Designing a minibinder against an ArsR-type helix-turn-helix protein

The target was an HTH arsR-type domain-containing protein from Candidatus Cloacimonadota.

Target sequence: MEKYLKIFKALGDKTRLRIVLMLRVKPMCVCEIREIIGFSMSTVSNHLKIIKEAGIITSEKKDKFINYQLNTEDSGVREILKILNKINNEKIVKNDARKALITDRMNIC

Starting binder: SWVEIIKFIAEILEMVRQDPEAGPITFKLIKELLKRRIKKAEEEGDEEKARELKELLKLIEFLEEEFEKEVERRRRRRRQ

Here is the predicted structure of the unmutated complex.
């Protein structure tokens, strides 16, 4: 239960929930996430640290960027994300997803 | 809002962590409460609320299953 307590504590923040849900669209770097949510780089980086420490996302270096992606190798994370997918009808979630689809790191990072 | 629902789930998991023996009854009571609220939302014609509560019920059922798996794994370790 400790694993799931960490997960739900991390998701119990409006900004962190938005970040997790927008990563369903594609892996993104911190610049792309910042462009969508409008907070400072340090604020976004701190949120990403919390989400990563909970095991919800992983990071990897690709080219000159650090990509963040959902940890879909974990079955518990997959099941939680599957259920959370049902909430993409909210306006903010839909808007974040649309922005993620068109965000280009080469133009904004 | 889903953020408040997620915070509520974290509170449930903290209660179960502190008292694992109360885990089964805690999950049972939460499921019964949700089923009653789903029925009420359907009777009121609030289809979006009923749908939201049904997704929450699914999430509670998943967490209950994971709790039961953890309990069973601990029983196997003690008997070996």
């Amino acid at each position: 239960m400790e694993k799931y307590l960490k997960i739900f504590k991390a998701l119990g923040d409006k900004t962190r929930l938005r970040i997790v849900l927008m990563l369903r669209v594609k892996p993104m770097c911190v610049c792309e996430i910042r462009e969508i949510i409008g907070f400072s780089m340090s604020t976004v980086s701190n949120h990403l640290k919390i989400i990563k420490e909970a095991g919800i996302i992983t990071s990897e270096k690709k080219d000159k960027f650090i990509n963040y992606q959902l940890n879909t190798e974990d079955s518990g994370v997959r099941e939680i994300l599957k259920i959370l997918n049902k909430i993409n009808n909210e306006k903010i979630v839909k808007n974040d997803a649309r922005k993620a689809l068109i965000t280009d790191r080469m133009n904004i990072c | 809002s889903w953020v408040e629902i997620i915070k509520f789930i974290a509170e449930i998991l903290e209660m179960v962590r502190q008292d694992p023996e109360a885990g089964p009854i805690t999950f049972k009571l939460i499921k019964e409460l949700l089923k009653r609220r789903i029925k009420k939302a359907e009777e009121e014609g609030d289809e979006e609320k009923a749908r939201e509560l049904k997704e929450l019920l699914k999430l509670i059922e998943f967490l209950e299953e994971e709790f039961e798996k953890e309990v069973e794994r601990r029983r196997r370790r003690r008997r070996q």

All structures and binding outcomes here were computed, and none was measured.

In the first trial, variant K7Y+A10F+R51E+F67Y behaved as a severely compromised binder in the prediction. On the binder's first helix, Y7 lost the contact K7 had made with target G12, and F10 lay against target L5 and K9 rather than F8. Nearby, binder E14 lost its hold on both L5 and K9, so the large ring may have crowded it. On the third helix, Y67 still met target M1, and position 51 remained free.

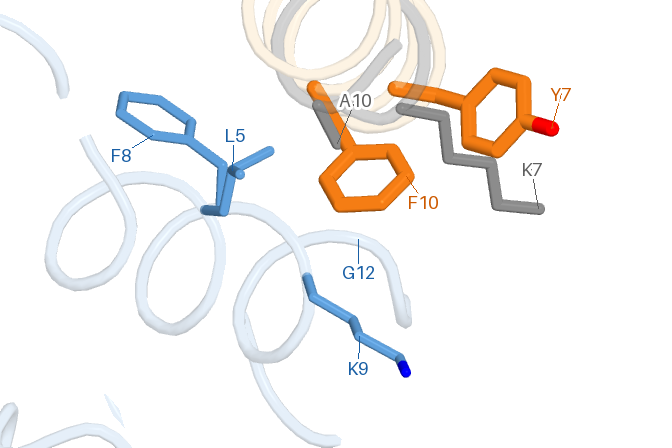
A10F and K7Y near target L5, F8, K9 and G12, with old side chains gray, new ones orange and target residues blue. The close-ups each come from a single predicted structure, whose polar contacts are dashed; the text counts only contacts that most of the models share.

For E48R, the predicted verdict was an equivalent binder. Neither side chain held a lasting contact from this third-helix position, which probably explained why reversing the charge mattered so little.

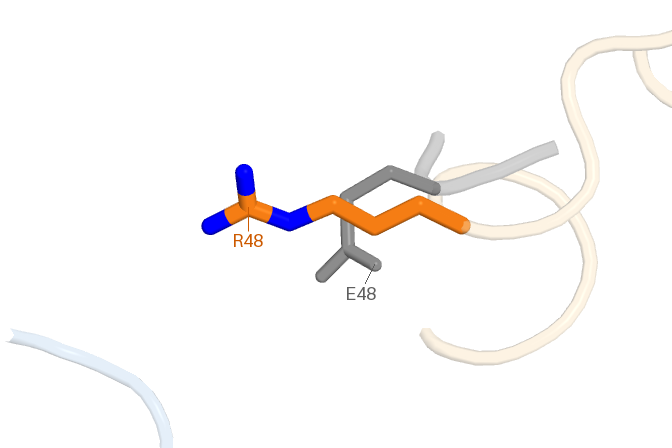
E48R, with no target residue near enough to show.

The binding outlook for I6H+A10L+E14D+K58M was predicted to be strongly negative, and the binder could not be placed reliably. Its I6 had nestled among target F8, L11, G12 and L17, a largely nonpolar patch that may suit histidine poorly. Binder A10 and E14 had also made contacts, and K58 a faint one, so no single cause emerged.

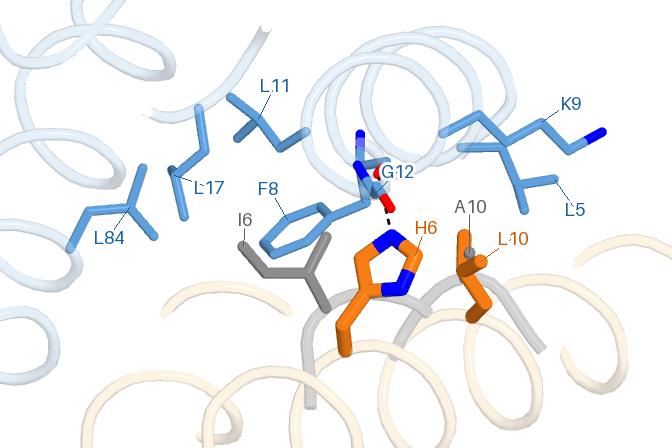
I6H and A10L with target L5, F8, K9, L11, G12, L17 and L84.

Under R17K, predicted binding was essentially unaffected. Lysine preserved this first-helix position's salt bridge to target E2, while losing arginine's contact with target L5.

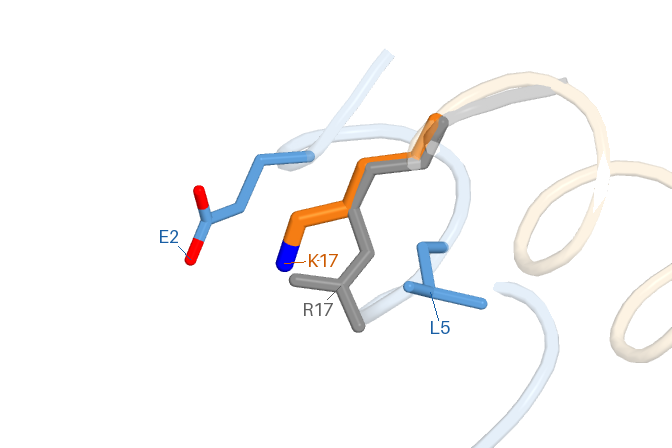
R17K beside target E2 and L5.

The R17V variant looked like a better binder in the model. Valine gave up the salt bridge and rested against target M1 and E2, while binder L13 let go of M1. An exposed ion pair often contributes little, and a compact nonpolar group may have fitted this end of the target better than either long, charged side chain. R17V entered the working design.

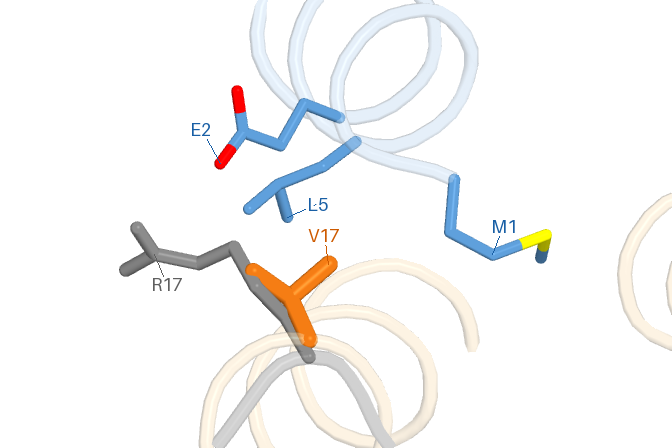
R17V with target M1, E2 and L5.

Variant W2Y+E14K+E55Q+F62S behaved as a far poorer predicted binder, with no dependable placement. Binder W2, E14 and E55 had touched target I87, L5 and K86, respectively, and F62 had covered target Y4, G76 and E79. Replacing that ring with a small, polar serine was one plausible cause.

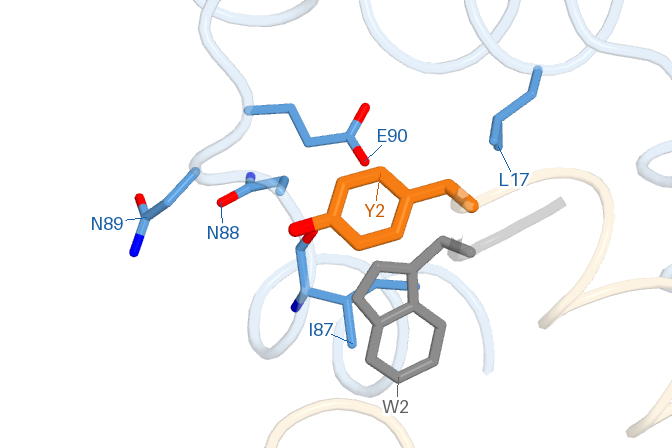
W2Y near target L17, I87, N88, N89 and E90.

E48R was tried again, now alongside V17, and the computed verdict was again equivalence. In this working design, binder E48 formed a hydrogen bond to N89 in a target loop. Arginine lost it at no evident cost.

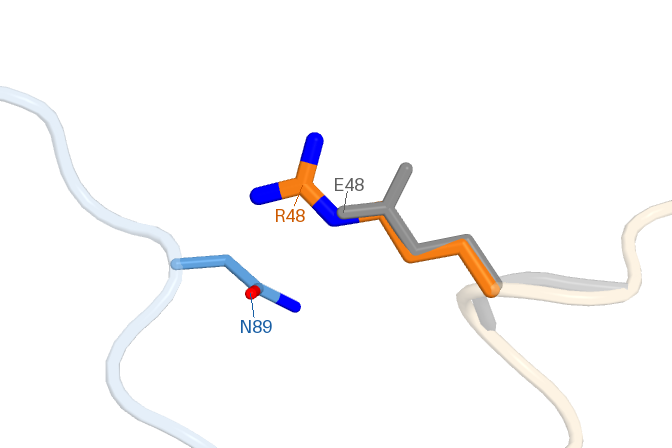
E48R beside target N89.

For K7L+L13K+L59I+E66Q, the modelled outlook was sharply negative. The binder adopted a different pose, in which none of the substituted residues kept hold of the target. Binder L13 had lain against target Y4, L5 and F8, and burying a lysine there would probably have been costly. The contacts of L59 with target F8 and I83, and the hydrogen bond from E66 to target Y4, vanished too.

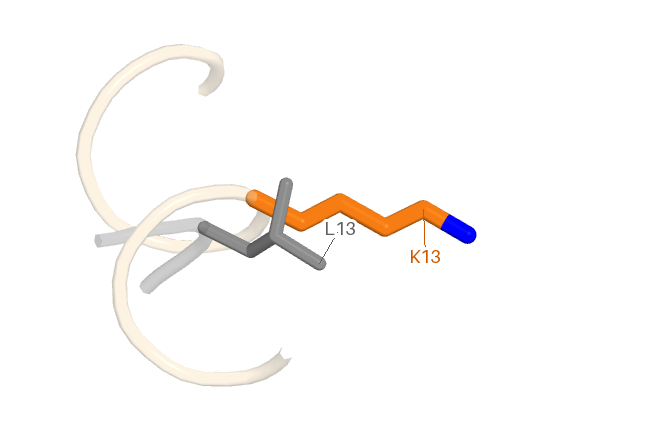
L13K in superimposed models, with no target residue near enough to show.

Under F27Y+L59H+L63F+F67Y, predicted binding was much worse, and no trustworthy arrangement emerged. The binder's third-helix leucines had both met target F8, with L59 also reaching I83 and L63 reaching Y4. A polar histidine and a bulkier phenylalanine may have fitted badly there. Both new tyrosines replaced residues near target M1, and their effects could not be separated from the rest.

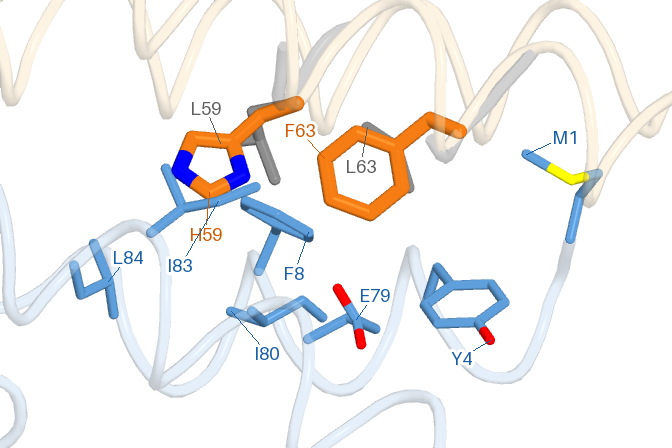
L63F and L59H overlaid on the working design's pose, with target M1, Y4, F8, E79, I80, I83 and L84.

The E48Q variant looked neither better nor worse than the working design in the prediction. Although glutamine can form hydrogen bonds, it did not keep the one to target N89.

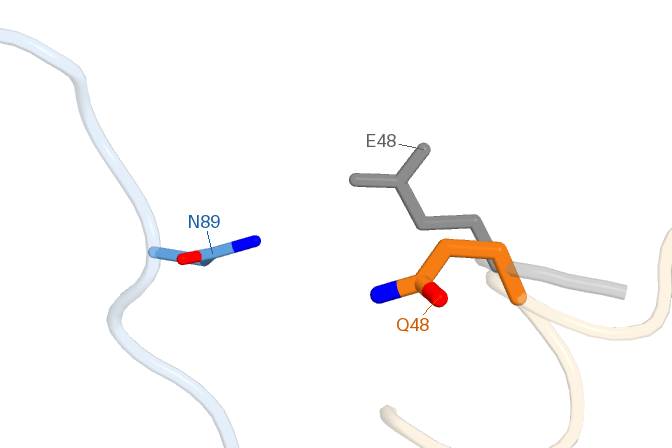
E48Q beside target N89.

Variant E52K behaved as an equivalent binder in the model. The third-helix glutamate had been free of the target, whereas lysine grazed target I87, and binder R51 gained a hydrogen bond to the backbone of target K86. These peripheral additions apparently counted for little, and the substitution was not kept.

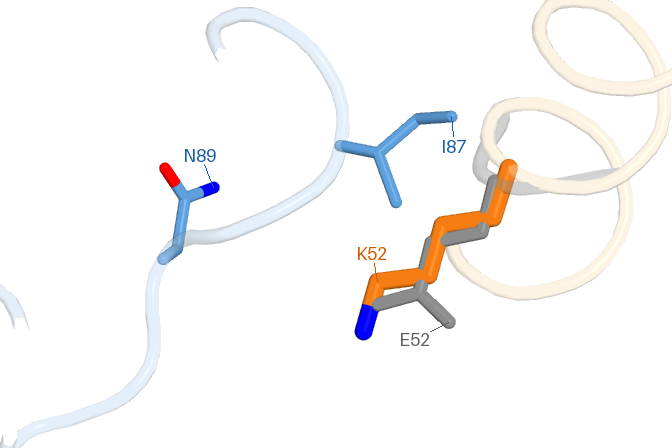
E52K near target I87 and N89.

For E48D, the predicted verdict was no real change. The shorter acid kept the charge but lost the bond to target N89. Together with arginine and glutamine, it suggested that this bond was dispensable.

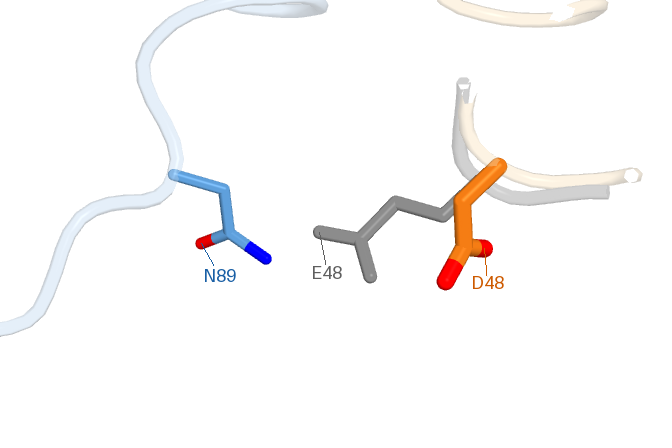
E48D beside target N89.

The predicted outlook for K7Q+I38V+L63A+E72A was negative. Binder Q7 gained a hydrogen bond to the backbone of target G12, but A63 no longer reached target Y4 and F8 and only brushed M1. Since positions 38 and 72 lay off the interface, the lost leucine packing was the likeliest explanation.

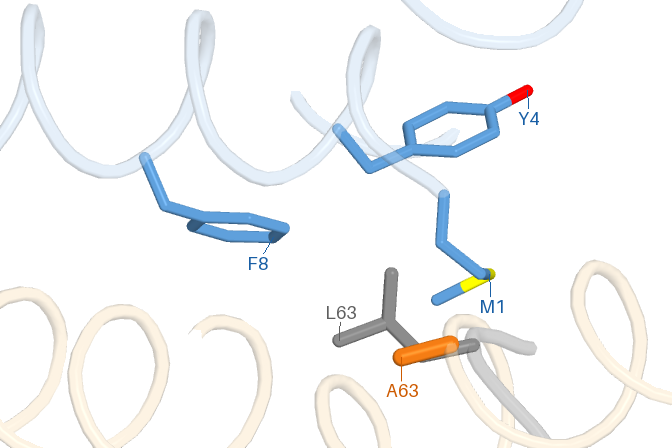
L63A with target M1, Y4 and F8.

Under I6L+E14D+L63V+E66K, modelled binding was worse. Binder L6 exchanged target G12 for L84, and D14 scarcely reached target L5. Binder V63 kept target F8 but lost Y4, while K66 traded the hydrogen bond to Y4 for a salt bridge with target E79. Looser engagement of Y4 may have outweighed the new contacts.

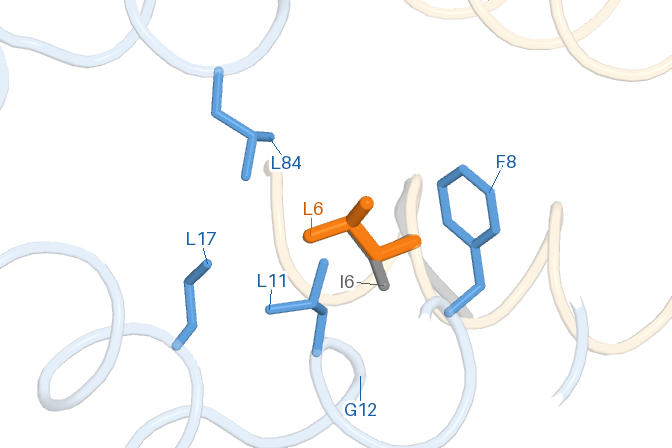
I6L among target F8, L11, G12, L17 and L84.

The V3E variant looked like a worse binder in the prediction. Near the start of the first helix, valine had sat against target D13 and K14, which glutamate only skimmed. It formed no salt bridge with K14 and brought a negative charge near D13. A new hydrogen bond from binder W2 to the backbone of target I87 did not compensate.

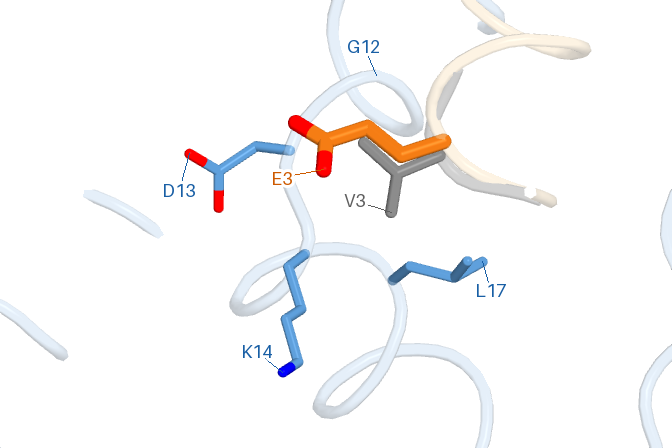
V3E near target G12, D13, K14 and L17.

Variant F62N behaved as a greatly weakened binder in the model. Asparagine formed a hydrogen bond to target E79 but abandoned Y4 and G76, and neighbouring binder L63 lost target F8. Glycine leaves room on a helix surface for a broad ring, which a small amide probably could not fill. This lone substitution showed how much depended on F62.

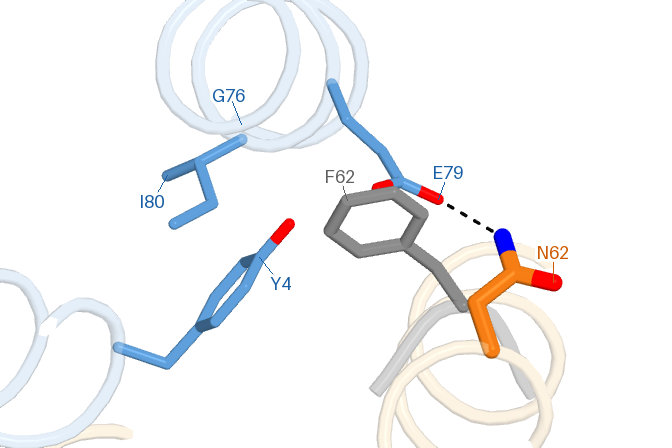
F62N with target Y4, G76, E79 and I80.

For A10I+L13E+L63F+F67L, the predicted verdict was a badly impaired binder without a reliable docking position. The substitutions enlarged two residues facing target F8, altered a contact with target M1, and put an acid where L13 had met target Y4, L5 and F8. As with lysine earlier, a charge at position 13 was a reasonable suspect, though never tested alone.

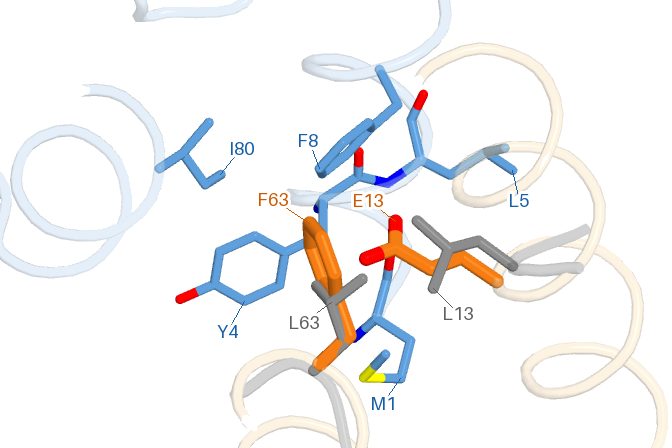
L13E and L63F overlaid on the working design's pose, with target M1, Y4, L5, F8 and I80.

The computed outlook for V3S+I9Q+F62E+E70Q was very unfavorable. The binder shifted to another pose, and all the substituted positions lost their partners, including target F8 for I9 and the backbone of target M1 for E70. Three nonpolar contact residues had become polar at once, and glutamate at position 62 would have faced the like charge of target E79.

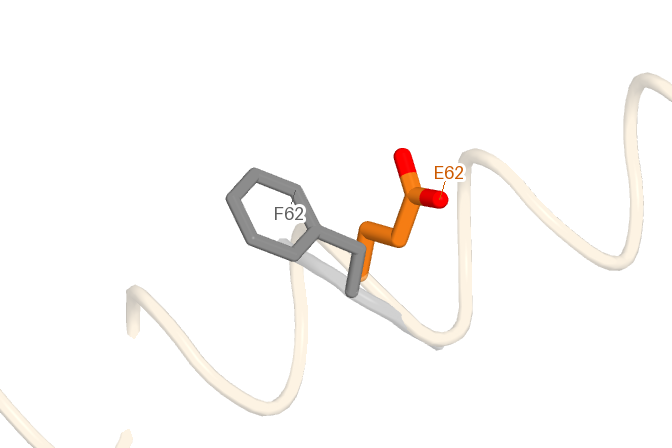
F62E in superimposed models, with no target residue near enough to show.

Under I6F+E48R+R51L+E55I, predicted binding was better. Binder F6 lay among target F8, L11, L17 and L84, while I55 kept the contact with target K86, L51 brushed target N89 and R48 was free. Elsewhere, binder W2 gained target E90 and K58 settled against target I83, although L13 lost target F8 and E52 came near the like-charged E90. The ring at position 6 may have filled its patch more fully, but leucine had reached the same partners in a poorer variant, so the contacts alone did not settle the credit. All four substitutions were kept.

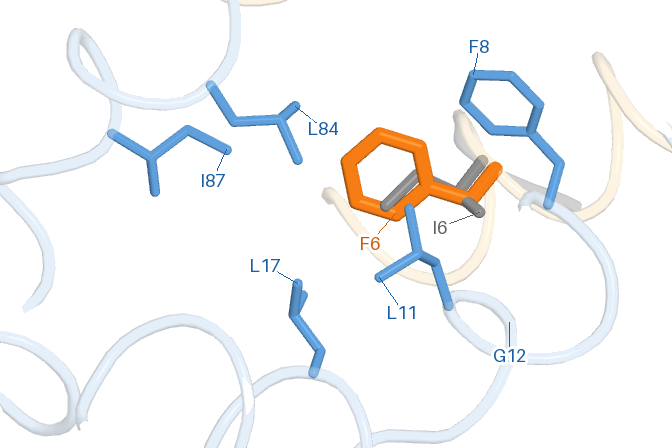
I6F among target F8, L11, G12, L17, L84 and I87.

This variant, carrying I6F+R17V+E48R+R51L+E55I relative to the start, was the best design overall, with better predicted binding than the starting binder and a confidently modelled interface.

Final binder: SWVEIFKFIAEILEMVVQDPEAGPITFKLIKELLKRRIKKAEEEGDERKALELKILLKLIEFLEEEFEKEVERRRRRRRQ

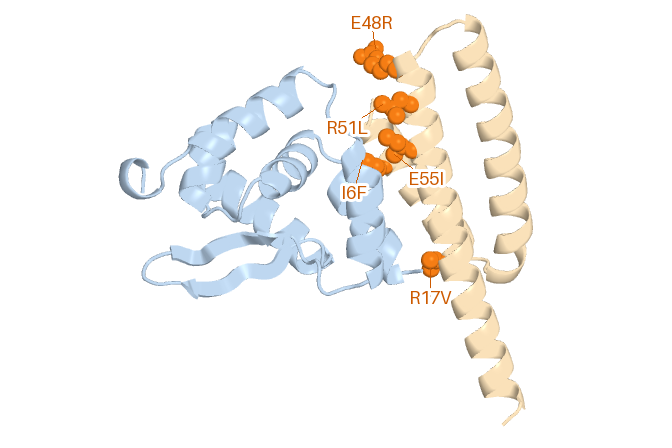
The final complex, with the target pale blue, the binder pale orange and side chains that differ from the start as orange spheres.

The predictions favored a binder whose first and third helices covered the target's nonpolar surface around Y4, L5 and F8. The clearest single-substitution evidence supported phenylalanine at binder position 62 over target Y4 and G76, valine rather than a long basic residue at 17, and valine rather than glutamate at 3. Combined substitutions pointed, less directly, to a large hydrophobic residue at 6, small alanine at 10, leucines at 13, 59 and 63, and a glutamate at 66 able to hydrogen-bond with target Y4.

At the rim, binder positions 48 and 52 tolerated either charge. The predictions argued against putting polar or charged groups into the nonpolar centre, against shrinking or enlarging L63, and against giving up broad packing for an extra hydrogen bond or salt bridge.